# Nanobody variants against the Sickie calponin-homology domain

Target, the calponin-homology domain of Drosophila melanogaster Sickie: RDYAEIYTDWANYYLERAKSKRKVTDLSADCRDGLLLAEVIEAVTSFKVPDLVKKPKNQQQMFDNVNSCLHVLRSQSVGGLENITTNDICAGRLKAVLALFFALSRFKQ

Starting nanobody: QGQLVESGGGLVQPGGSLRLSCADAGDISNYLYMAWYRQAPGKERELVARIFSDGTTSYADFVKGRFTISRDNAKSTLYLQMNSLKPEDTAMYYCARVVVTDPGPVKYYWGQGTRVTVSA

The target site combines a loop stretch, running from Ser46 through Pro50 and Asp51, with a helical surface that includes Asp64, Ser68, His71, Val72 and Gln76. The nanobody meets it with all three complementarity-determining regions (CDRs) and part of its framework. Numbering is sequential along each chain and follows no antibody scheme.

All structures and binding effects here are computed, not measured. Each variant is compared with its parent, the best design up to that point.

## Val106 to Met

Taken alone, the Val106 to Met variant is predicted to bind less tightly than the parent. Val106, in CDR3, rests against target Lys48 and Pro50, whereas the methionine variant has no reliable modelled placement. A long, flexible side chain may fit this loop less well than compact valine.

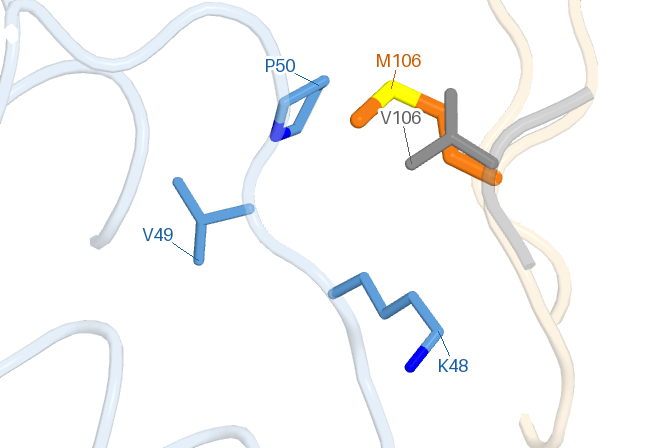
Val106 to Met laid onto the parent's pose, with the old side chain gray, the new one orange, and target Lys48, Val49 and Pro50 blue. Throughout, dashed lines are the polar contacts of just the one model drawn; the text follows the consensus of the predictions, so the two can differ.

## Gly104 to Leu

The short version for Gly104 to Leu: worse predicted binding. This CDR3 glycine only grazes target Ser46, and with leucine the binder's position becomes uncertain. The loop may need glycine's backbone freedom or its small size.

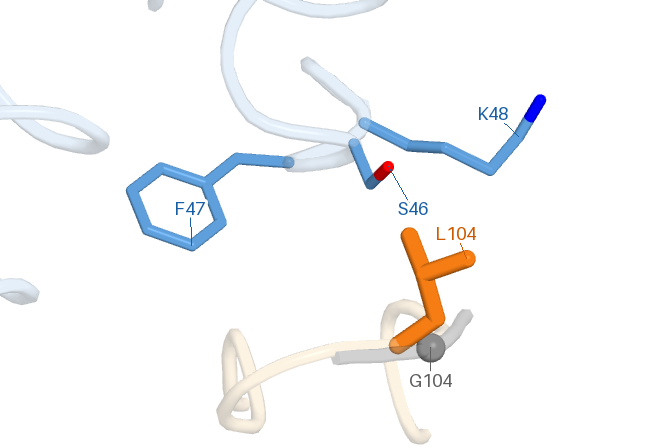
Gly104 to Leu, with target Ser46, Phe47 and Lys48.

## Tyr108 to Asn

Applied to the parent, Tyr108 to Asn is expected to disfavor binding. The CDR3 tyrosine hydrogen-bonds to target Asp51, while the variant yields no dependable complex. Asparagine can also donate a hydrogen bond, but is probably too short to replace this one.

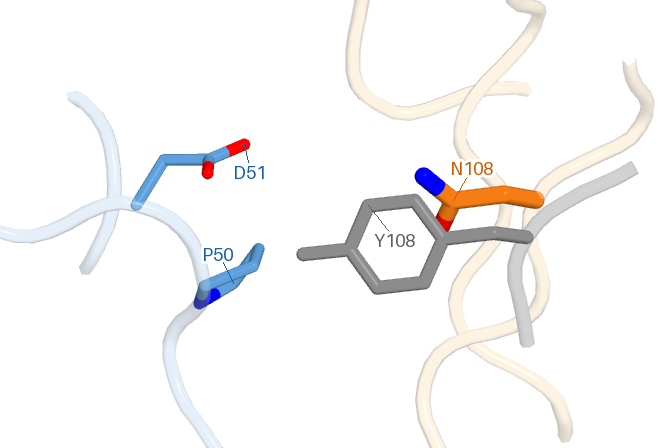
Tyr108 to Asn, with target Pro50 and Asp51.

## Asp102 to Arg

Carrying Asp102 to Arg, the nanobody is predicted to bind far better than the parent. The CDR3 aspartate lies against target Phe47. Arginine instead packs against target Phe107 and hydrogen-bonds to both the side chain and backbone of target Gln76. Its length and hydrogen-bond donors plausibly let it use partners that aspartate cannot. Elsewhere, binder Asp61 gains a hydrogen bond to target Gln61. This variant becomes the parent.

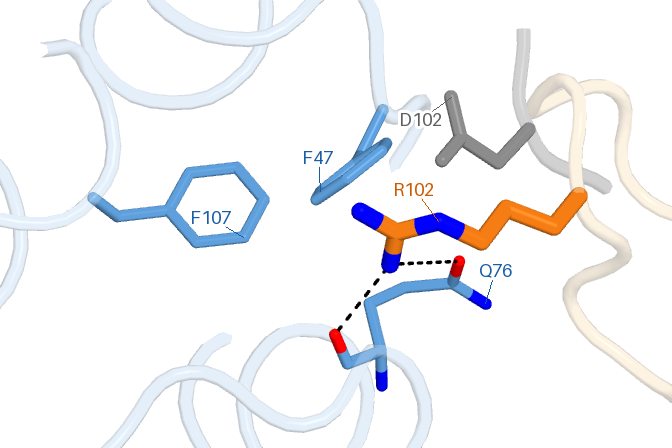
Asp102 to Arg, with target Phe47, Gln76 and Phe107.

## Ser58 to Tyr

Ser58 to Tyr makes computed binding much weaker. The CDR2 serine touches target Asp64 and hydrogen-bonds to it. With tyrosine, no convincing binding geometry emerges, suggesting too little room for an aromatic ring.

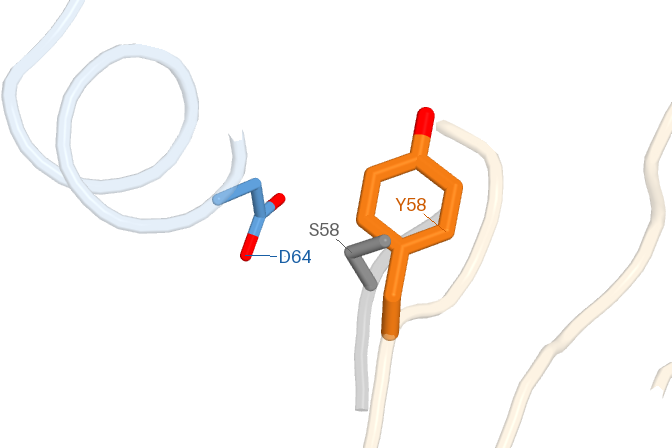
Ser58 to Tyr, with target Asp64.

## Val106 to Asp

On its own, Val106 to Asp is predicted to leave the nanobody binding far less tightly than the parent. Valine's contact with target Lys48 and Pro50 gives way to an uncertain arrangement. Although a nearby lysine might seem to invite an acid, this position probably depends on nonpolar contact with the proline ring and the lysine's carbon chain.

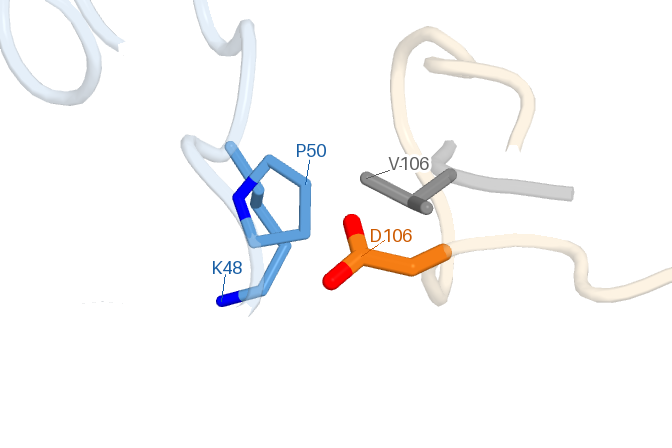
Val106 to Asp, with target Lys48 and Pro50.

## Leu32 to Tyr

For Leu32 to Tyr, the prediction in short is much worse binding. Leu32, in CDR1, bridges loop and helix by touching target Pro50, His71 and Val72. The variant cannot be placed reliably, perhaps because a rigid ring does not fit between these residues.

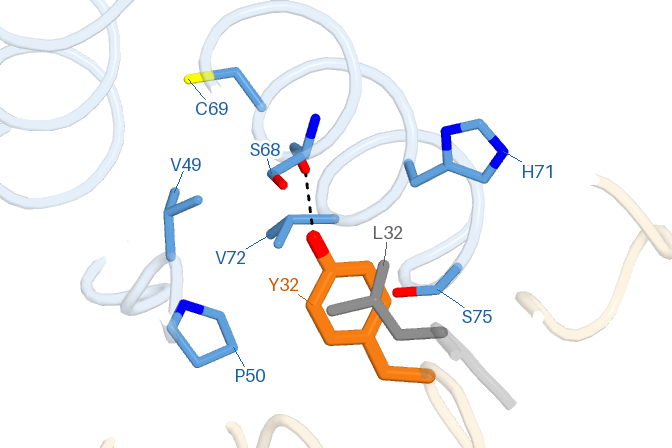
Leu32 to Tyr, with target residues including Pro50, His71 and Val72.

## Asp54 to Asn

Applied to the parent, Asp54 to Asn strongly disfavors modelled binding. The CDR2 aspartate sits against target His71 and hydrogen-bonds to it, while the variant's orientation is unresolved. Because the two side chains are nearly the same size, the loss likely reflects the missing charge or acceptor oxygen.

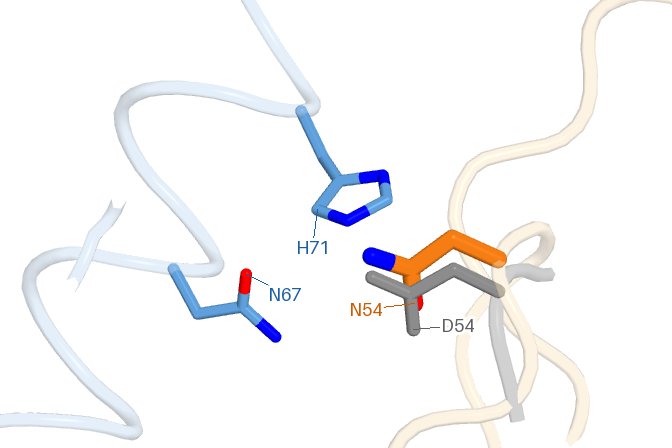
Asp54 to Asn, with target Asn67 and His71.

## Val100 to Ile

With Val100 mutated to Ile, the nanobody is expected to bind worse than the parent. Either side chain at this CDR3 position contacts target Val72 and Gln76, but the backbone hydrogen bond to Gln76 disappears with isoleucine. Binder Tyr33 also stops packing against target Asp51. The extra carbon may nudge the binder out of place.

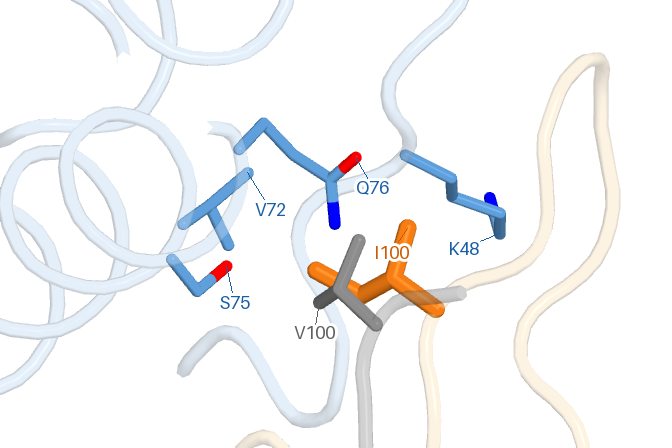
Val100 to Ile, with target Lys48, Val72, Ser75 and Gln76.

## Tyr108 to Lys

Tyr108 to Lys makes predicted binding weaker. A salt bridge replaces the hydrogen bond to target Asp51, and binder Asp61 loses its bond to target Gln61. Charge pairing need not repay the cost of shedding water and fixing a flexible chain. Together with the asparagine result, this suggests that tyrosine's rigid reach matters.

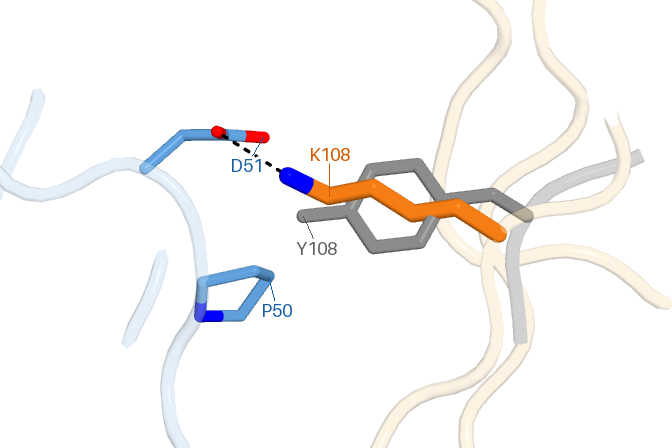
Tyr108 to Lys, with target Pro50 and Asp51.

## Val106 to Tyr

Taken alone, the Val106 to Tyr variant is computed to bind less tightly than the parent. Tyrosine keeps the contacts with target Lys48 and Pro50 and adds Val49, but binder Tyr37 no longer packs against target Asp51. The larger residue seems to gain local contact at the expense of the neighboring fit.

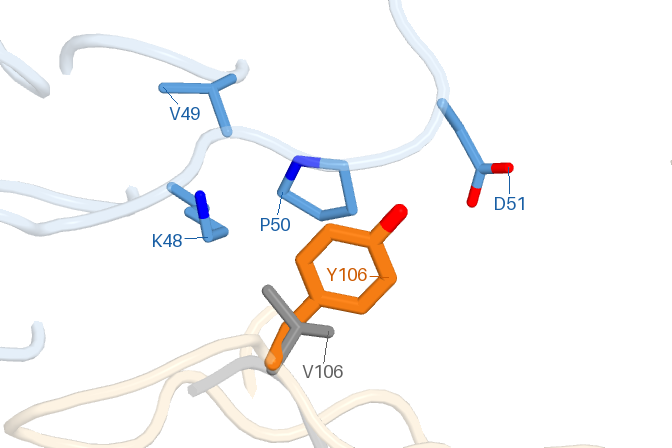
Val106 to Tyr, with target Lys48, Val49, Pro50 and Asp51.

## Tyr33 to Glu

The short version for Tyr33 to Glu: far worse expected binding. This CDR1 tyrosine lies against target Pro50 and Asp51 and hydrogen-bonds to the latter. The variant gives no trustworthy complex, plausibly because it removes the ring and brings two negative charges together.

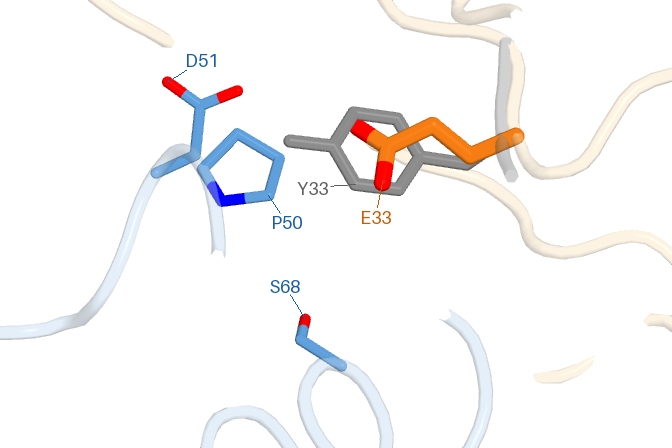
Tyr33 to Glu laid onto the parent's pose, with target Pro50, Asp51 and Ser68.

## Val100 to Leu

Introduced into the parent, Val100 to Leu is predicted to disfavor binding. Like isoleucine, leucine retains contact with target Val72 and Gln76 but loses the backbone hydrogen bond. Both results point to a space sized for valine.

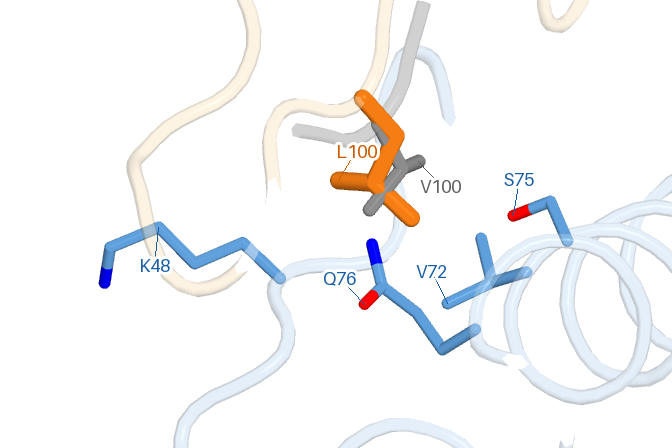
Val100 to Leu, with target Lys48, Val72, Ser75 and Gln76.

## Arg50 to Ile

Carrying Arg50 to Ile, the nanobody is modelled as binding much worse than the parent. Arg50, in CDR2, hydrogen-bonds to target Ser68 and the backbone of target Asp51. An isoleucine side chain can make neither bond, which may explain why the variant finds no well-defined position.

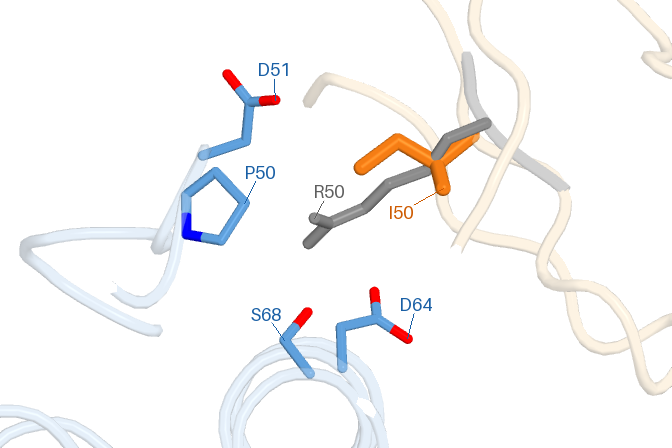
Arg50 to Ile laid onto the parent's pose, with target Pro50, Asp51, Asp64 and Ser68.

## Pro103 to Ser

Pro103 to Ser makes computed binding stronger. Neither residue at this CDR3 position touches the target consistently, and binder Asp61 loses its hydrogen bond to target Gln61, so the contacts do not explain the gain. Removing proline might relax the loop beside Arg102. Ser103 joins Arg102 in the parent.

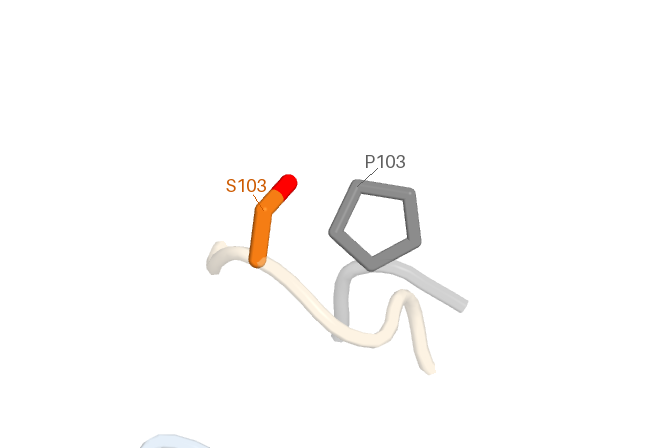
Pro103 to Ser, with no target residue close enough to be drawn.

## Arg50 to Glu

As a single change, Arg50 to Glu is predicted to give far looser binding than the parent's. The bonds to target Ser68 and the Asp51 backbone are lost, and the binder sits differently, with glutamate forming a salt bridge to target Arg106. That pairing belongs to another arrangement; the original probably needs arginine's hydrogen-bond donors.

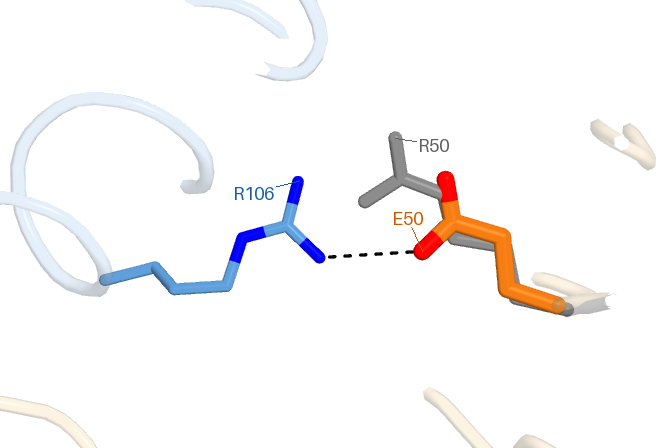
Arg50 to Glu, with the parent laid onto the new pose and target Arg106 drawn.

## Ser58 to Thr

Applied to the parent, Ser58 to Thr is expected to favor binding. In this parent, serine only brushes target Asp64, whereas threonine packs against it. Binder Val98 gains contact with target Pro50, and binder Asp61 and Tyr108 gain hydrogen bonds to target Gln61 and Asp51, respectively. An added methyl group may fill a gap too small for tyrosine and settle the wider interface. The mutation is kept.

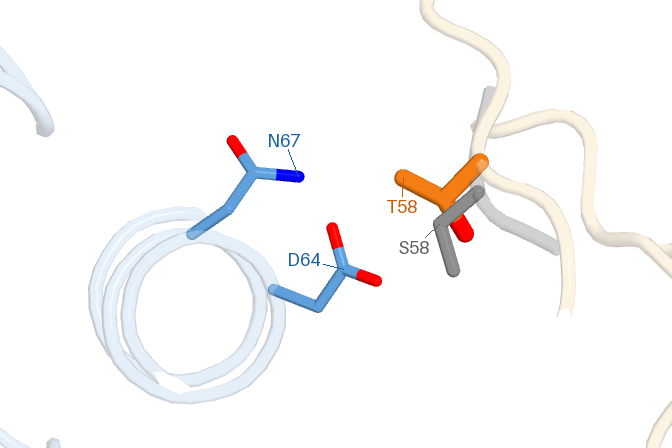
Ser58 to Thr, with target Asp64 and Asn67.

## Ser58 to Thr, Asp102 to Arg and Pro103 to Ser together

The best design of the series carries these three mutations. It has a confidently modelled interface and is predicted to bind far better than the starting nanobody.

Final sequence: QGQLVESGGGLVQPGGSLRLSCADAGDISNYLYMAWYRQAPGKERELVARIFSDGTTTYADFVKGRFTISRDNAKSTLYLQMNSLKPEDTAMYYCARVVVTRSGPVKYYWGQGTRVTVSA

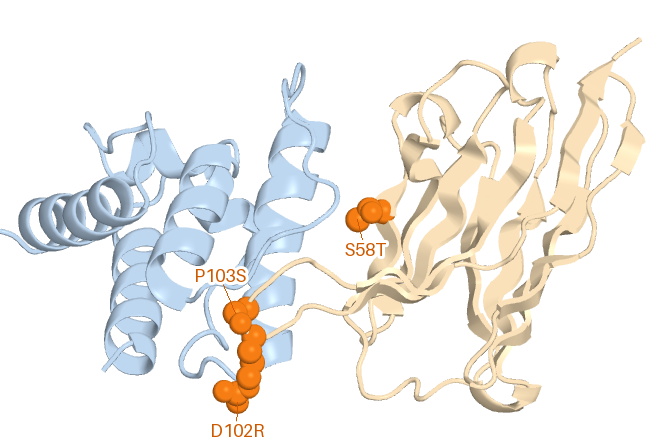
The final complex, with the target pale blue, the binder pale orange, and the side chains of Thr58, Arg102 and Ser103 as orange spheres.

## What this target wants from a binder

At target Pro50 and Asp51, the predictions favor nonpolar packing combined with tyrosine hydrogen bonds. Binder Leu32 and Val106 cover the proline, while Tyr33, Tyr108 and the untested framework Tyr37 bond to the aspartate.

Along the helical surface, they favor binder Arg50 as a donor to target Ser68, acidic Asp54 against target His71, small Thr58 beside target Asp64, and compact Val100 on target Val72 and Gln76. The largest predicted gain comes from the long Arg102 side chain, which reaches target Gln76 and Phe107. Next to it in CDR3, serine at 103 and glycine at 104 are preferred despite making little contact.

The predictions argue against extra bulk at binder positions 32, 100, 104 and 106, a ring at 58, acids at 33, 50 and 106, and loss of the charge at 50 or 54. A new salt bridge or added contact is not enough to improve predicted binding when the surrounding fit suffers.